Stepwise changes to a minibinder against the thioester hydrolase YciA

The binder covers an exposed β-strand of the bacterial acyl-CoA thioester hydrolase YciA, together with parts of a neighboring strand, a helix and nearby loops. This surface offers backbone groups for strand pairing, flanked by largely nonpolar side chains. All structures and binding outcomes described here come from computational prediction, and none has been measured.

Target sequence: MTDANTIHPRGTMILRTLAMPADTNPNGDIFGGWIMAQMDIAGGIMAKEIATGRIVTVAVNGMKFIRPVRVGDVVCCYGEVVKVGKTSITLHLQVWIKPLWQSSDTALRWQVTEADFTYVAIDDNGNKCLLEIAADIHLPPAGAS

Starting binder sequence: GELVIIVPIEGGNLQVHLYEKNGDKLRQLMFVMLSTKFFSEDEILEAVKNNDPDLFEKIKKMVKEAFAAQ

Predicted complex (target, then binder):
Amino acid sequence: MTDANTIHPRGTMILRTLAMPADTNPNGDIFGGWIMAQMDIAGGIMAKEIATGRIVTVAVNGMKFIRPVRVGDVVCCYGEVVKVGKTSITLHLQVWIKPLWQSSDTALRWQVTEADFTYVAIDDNGNKCLLEIAADIHLPPAGAS
Amino acid sequence: GELVIIVPIEGGNLQVHLYEKNGDKLRQLMFVMLSTKFFSEDEILEAVKNNDPDLFEKIKKMVKEAFAAQ
């Protein structure tokens, strides 16, 4: 099955969270910063499955906020590996929502945002160093271009 | 709504915040972040230009001003 233009999330689900009132701005919308934090957590989980050492987020690129998130939305973060370099990992992350009040019809999921997150390996002094890859990792082919 | 762009350097990261303003309300449209520890000013400008030339033209002076203010 090769359907690069589907309306389904790209990658695998890493994190699923219910948006709660404590995460809202004064207008009742979920903070964009909270969404970014969910993406960073999810990306860190996936990146740490690849890397055995310390990593730090150094770039967030292409993040666009397509749709607001409301209290009660089920927030799902999906990720896939885009690139593994000598010192870095770049992941493509997507956030999709499913309103809590809807039936189980999965066709009603909506994309909220997507972005590329880049992590670098660092030593104990915080300086960039070579990436150490976990022994049991099977990396996907370099990007789908 | 009118476009609002803020380009701070916070916590060692150059950030681009893009909003649409409607009255007193802001809606976030876009976010970009690059570490200033791991990327120079020139590398940041080149990265933005390659990724989003229209954004680059809007923010290039603001990026230079942010670095100059450090």

In the 70-residue starting design, the fourth strand runs along the target, with binder L29, F31, M33 and S35 forming backbone hydrogen bonds to target F65, M63, V60 and V58, respectively. The following loop and the first helix add further contacts. Each step alters the binder and is compared with the current lead, the best design up to that point.

The first step is L34V, at a fourth-strand leucine that only grazes target V58 and A59. The change is disfavored by the calculation. Valine brushes the same residues, so the contacts do not explain the loss, and the starting design remains the lead.

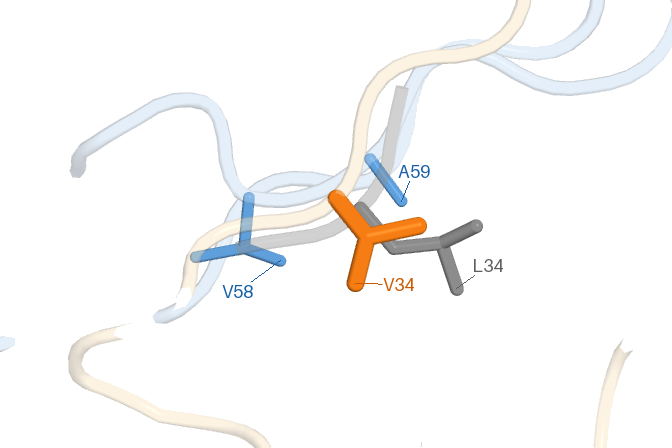
L34V beside target V58 and A59, with the old side chain in gray, the new one in orange and target residues in blue, as in the other close-ups. Each close-up shows one of several predicted models, with close polar atoms joined by dashes; the text counts only contacts that most of the models share.

F38V replaces a loop phenylalanine that lies against target V56, V58, V120 and K128. Computed binding goes down sharply, and the change is dropped. The model can no longer place the binder reliably, probably because valine is too short to span this patch of valines and lysine side chain.

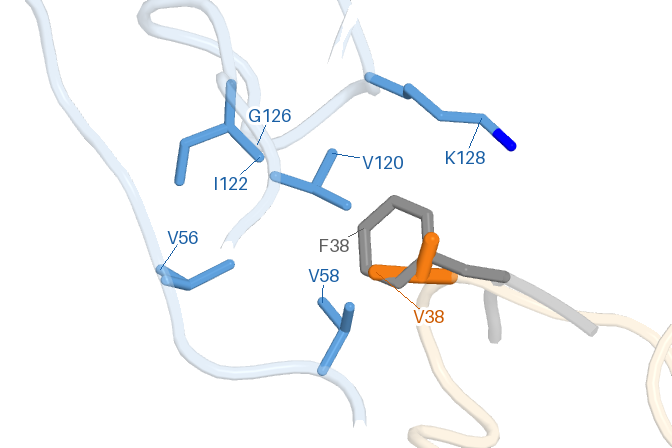
F38V with target V56, V58, V120, I122, G126 and K128.

M33F/K37Y alters two positions together. In the strand, binder M33 lies across target T57, V58, A59 and V60, while in the loop K37 hydrogen-bonds to the backbone of target G126. The pair is predicted to be very harmful and is not kept. No dependable complex emerges. A rigid ring may fit poorly in place of methionine, or the lysine's bond may be missed, but the effects cannot be separated.

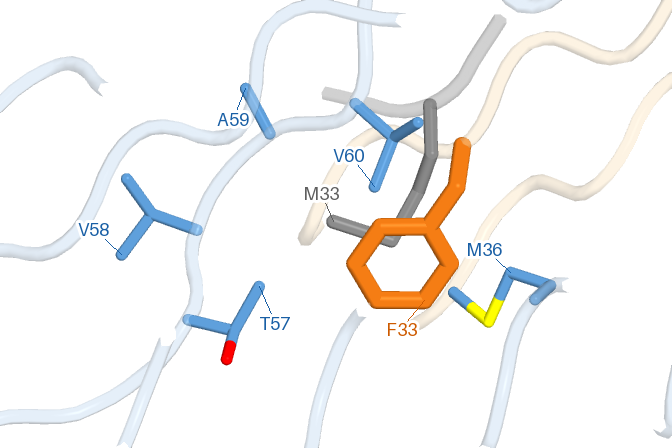
M33F with target M36, T57, V58, A59 and V60.

F38I returns to the phenylalanine covering target V56, V58, V120 and K128. The modelled interface deteriorates severely, leaving the lead as it was. As with valine, the binder's position becomes uncertain. Isoleucine is strongly hydrophobic, which suggests that the patch also needs the reach or flat face of a ring.

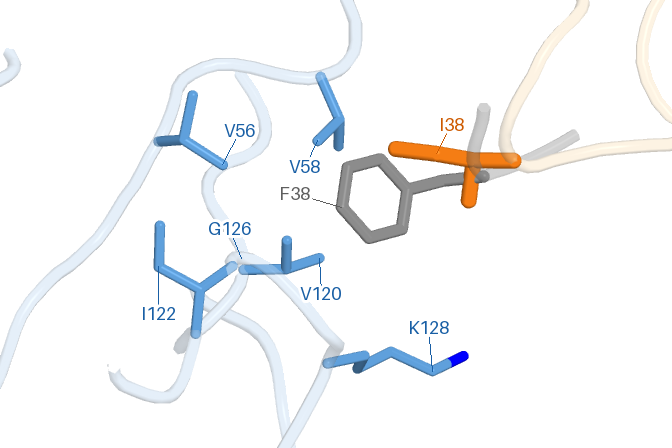
F38I, overlaid on the lead's pose, with target V56, V58, V120, I122, G126 and K128.

A47K changes an alanine in the binder's first helix that has no persistent contact with the target. The calculation favors it, and this variant becomes the current lead. The lysine makes no persistent contact either, so the interface offers no direct explanation. An effect on the binder's own fold or surface charge is possible.

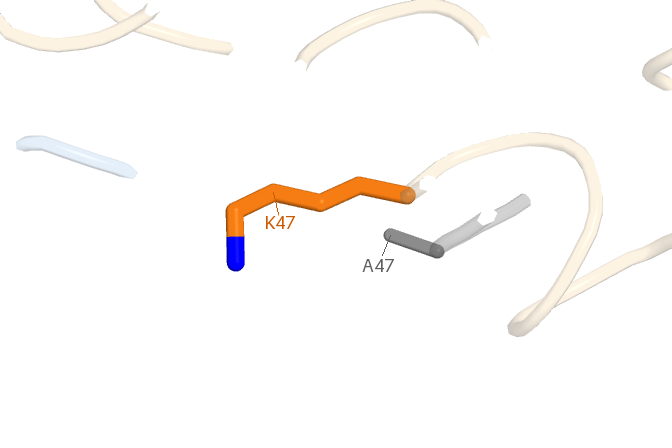
A47K, with no target residue near enough to be drawn.

L34E puts an acidic group in place of a leucine that, in the current lead, rests on target A59. It is predicted to be harmless but brings no gain, so leucine stays. Glutamate only skims target V58, A59 and N61, and probably leaves its charge exposed to water.

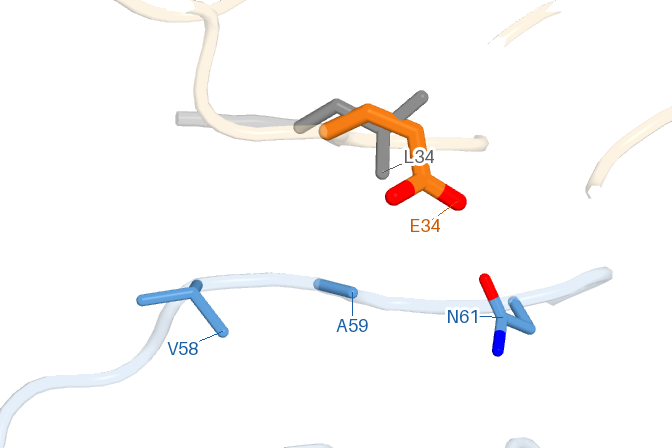
L34E with target V58, A59 and N61.

F31N replaces a strand phenylalanine whose ring sits against target M36, V60 and M63 and whose backbone pairs with M63. The variant is far less likely to bind, by the model, and is set aside. Its placement is unresolved. A short, polar amide is presumably a poor partner for these methionine and valine side chains.

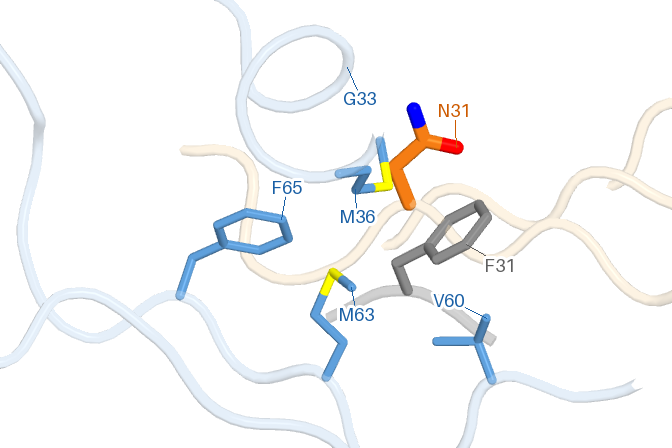
F31N, overlaid on the lead's pose, with target G33, M36, V60, M63 and F65.

F31L substitutes leucine for the same ring, next to target M36, V60 and M63. Computed binding is about level, and the lead keeps phenylalanine. Leucine retains the contacts with target M36 and M63 and the backbone bond, but not the contact with V60. Nearby, binder M30 picks up target G62 and binder M33 loses target V58. Nonpolar bulk appears to suffice here, without an aromatic ring.

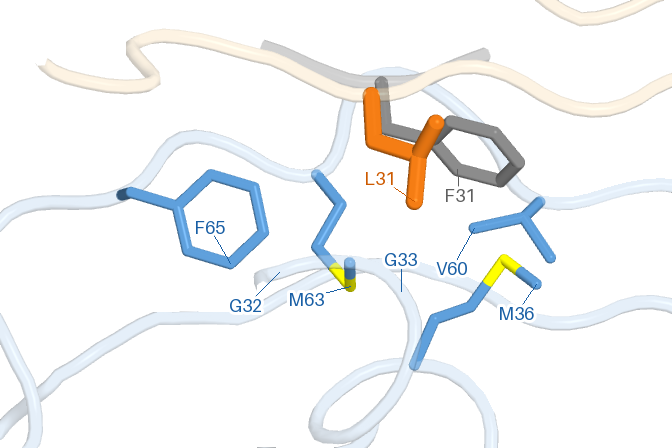
F31L with target G32, G33, M36, V60, M63 and F65.

L29M changes a strand residue that meets the target through a backbone hydrogen bond to F65. The calculation shows no real preference, and the change is not adopted. Methionine makes the same bond, as expected for an interaction that does not involve the side chain.

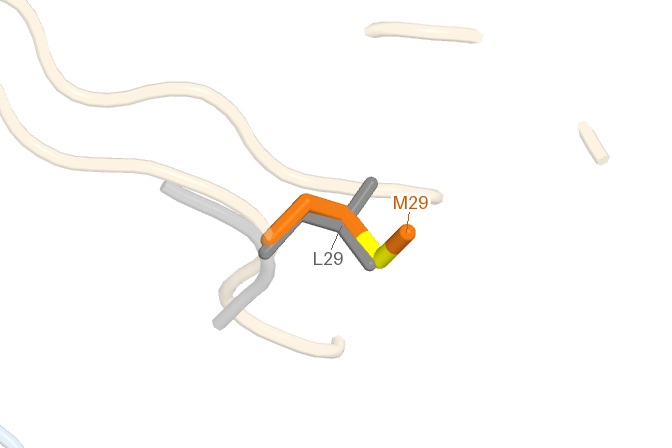
L29M, which has no target residue close enough to show.

M33D replaces the methionine that lies across target T57 through A59 and both touches and pairs with V60. The calculation strongly disfavors it, so methionine stays. No reliable arrangement of the two proteins is found. Aspartate likely removes nonpolar coverage while forcing a charge against the target, and it is also a poor strand former.

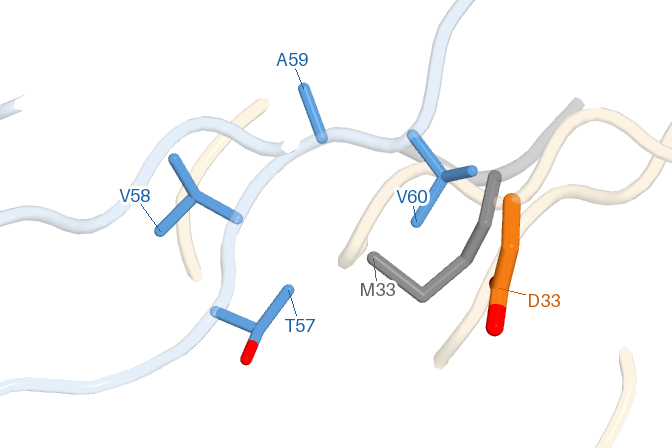
M33D, overlaid on the lead's pose, with target T57, V58, A59 and V60.

M30I/S35I changes two strand residues. Binder M30 leans on target K64, and binder S35 both touches target V58 and pairs with its backbone. Computed binding falls steeply, and neither change is retained. The model gives no trustworthy complex. Branched side chains might crowd the paired strands, particularly in place of a small serine, but neither change is tested alone.

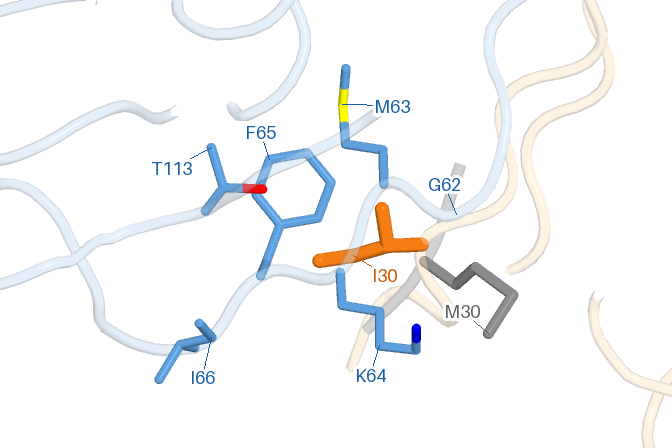
M30I, overlaid on the lead's pose, with target G62, M63, K64, F65, I66 and T113.

L34Q exchanges the leucine resting on target A59 for glutamine. It is predicted to be highly harmful, and the lead is unchanged. The binder no longer settles in a credible position. Since the similarly shaped glutamate is tolerated, neither size nor polarity accounts for this result.

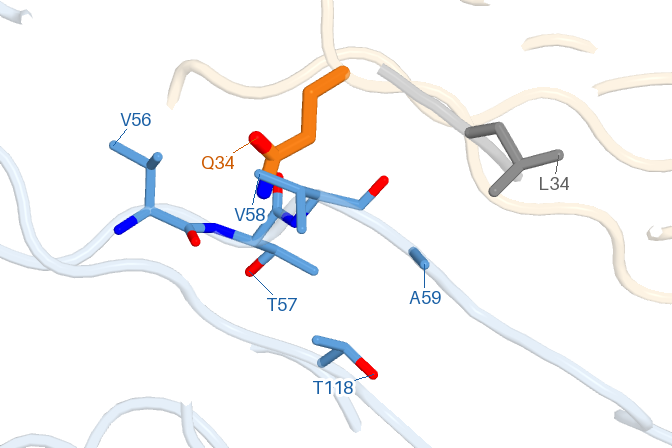
L34Q, overlaid on the lead's pose, with target V56, T57, V58, A59 and T118.

F39V shortens the second phenylalanine of the binder's loop, which touches target V58. The modelled interface deteriorates greatly, and the change is discarded. The binding arrangement becomes uncertain. The ring may be needed to help cover target V58, or to hold the loop and its neighbor F38 in shape.

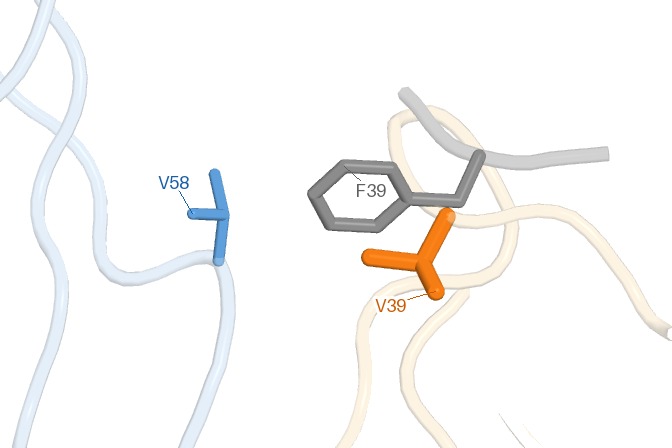
F39V with target V58.

M30R replaces the strand methionine that lies along target K64. Computed binding goes up, and the variant takes over as the current lead, carrying A47K with it. Arginine still lies along target K64 despite their like charges, perhaps because its long stem can stand in for methionine. A hydrogen bond involving backbone appears between binder K47 and target N61, while binder M33 loses contact with target T57, V58 and A59. The gain may reflect a small shift across the interface, though its source is unclear.

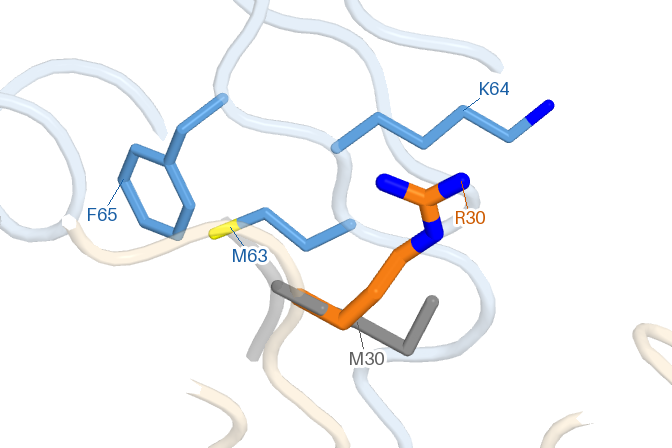
M30R with target M63, K64 and F65.

D54E lengthens an acidic residue in the binder's second helix that has no regular contact with the target. The modelled interface is essentially unchanged, and aspartate is kept. Glutamate also stays clear of the target, so little effect would be expected from this conservative exchange.

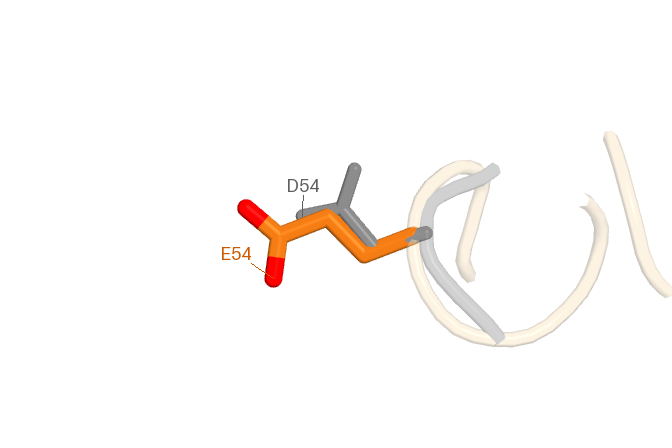
D54E, with no target residue within drawing range.

F31Y adds a hydroxyl to the ring that now contacts target M36, V60, M63 and F65. The change is predicted to be neutral and is not carried forward. Tyrosine preserves these contacts and the backbone bond to target M63, and binder M33 regains target T57 and V58. As with leucine, a sizeable hydrophobic surface seems to meet the site's needs, with no evident benefit from the hydroxyl.

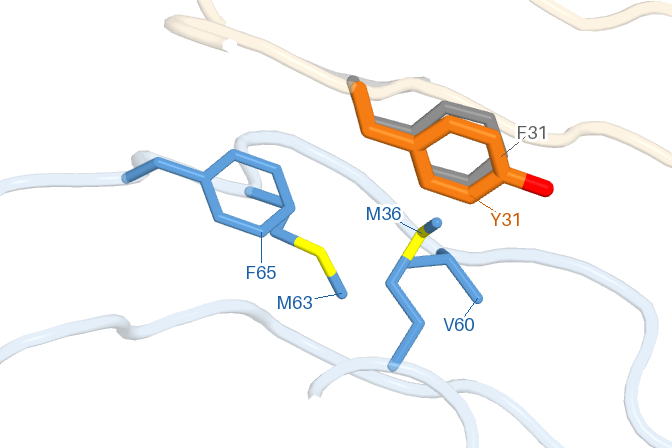
F31Y with target M36, V60, M63 and F65.

L34Y/I59V combines a change at the strand leucine on target A59 with one at a second-helix isoleucine that has no lasting target contact. The pair is favored by the calculation and joins the current lead. Tyrosine rests on target A59, and the new valine remains off the interface. Binder K25 now touches target N27, binder R30 hydrogen-bonds to the backbone of target M63, and binder M33 recovers target V58. Binder F31 loses target F65, and the bond between binder K47 and target N61 disappears. The pair may seat the strand better, but neither change can be credited alone.

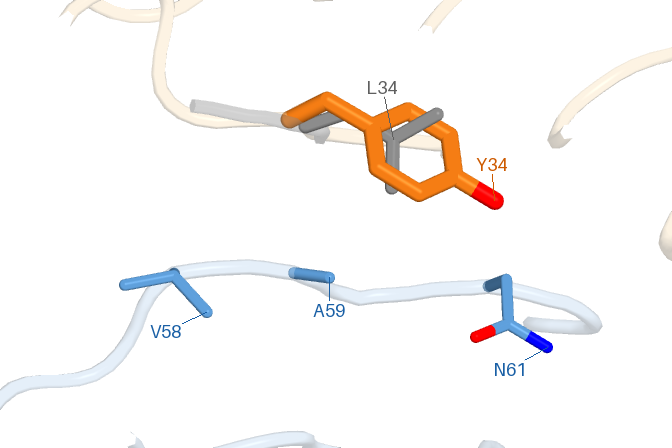
L34Y with target V58, A59 and N61.

K25E reverses the charge of the fourth-strand lysine that touches target N27. Computed binding stays about the same, and lysine is retained. Glutamate gives up that contact and sits near the like-charged target D29. The lack of a clear penalty suggests that this peripheral site contributes little.

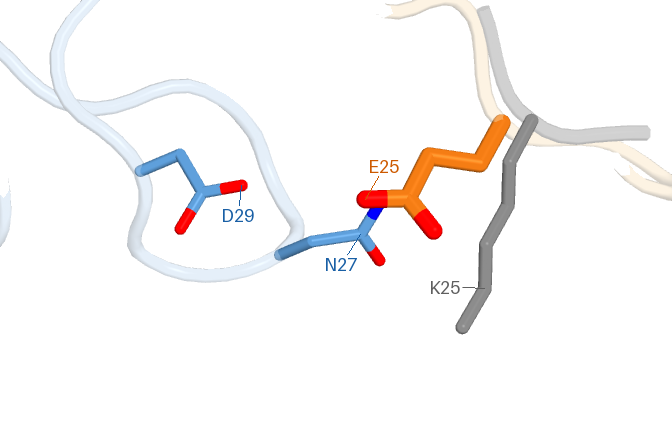
K25E with target N27 and D29.

The best design overall carries M30R/L34Y/A47K/I59V. Its interface is predicted with confidence, and it is far more likely to bind, by the model, than the starting design.

Final binder sequence: GELVIIVPIEGGNLQVHLYEKNGDKLRQLRFVMYSTKFFSEDEILEKVKNNDPDLFEKVKKMVKEAFAAQ

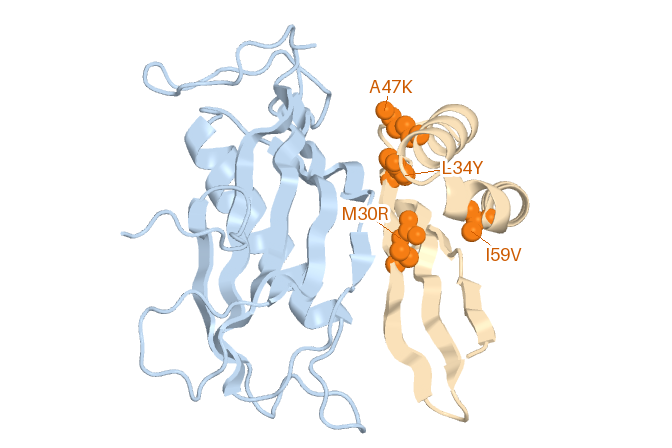
The whole final complex, with the target in pale blue, the binder in pale orange and the side chains that differ from the start as orange spheres.

For this target, the predictions favor a binder strand that pairs through positions 29, 31, 33 and 35 with the backbone of target F65, M63, V60 and V58, and covers the adjacent nonpolar surface. Binder position 31 needs a substantial hydrophobic side chain against target M36 and M63, with phenylalanine, leucine and tyrosine all acceptable. Methionine is the supported choice at 33. In the binder's loop, phenylalanine is favored at 38, over target V56, V58, V120, I122 and K128, and at 39, beside target V58.

Around this core, the calculation prefers arginine at binder position 30, where it can reach the backbone of target M63, and lysine at 47, for reasons the contacts leave open. Tyrosine at 34 is supported only together with valine at 59. Binder positions 25, 29 and 54 tolerate the substitutions tried. The changes predicted to be harmful, and best avoided, are short branched residues at 38 or 39, asparagine at 31, aspartate at 33, valine or glutamine at 34, and the combinations M33F/K37Y and M30I/S35I.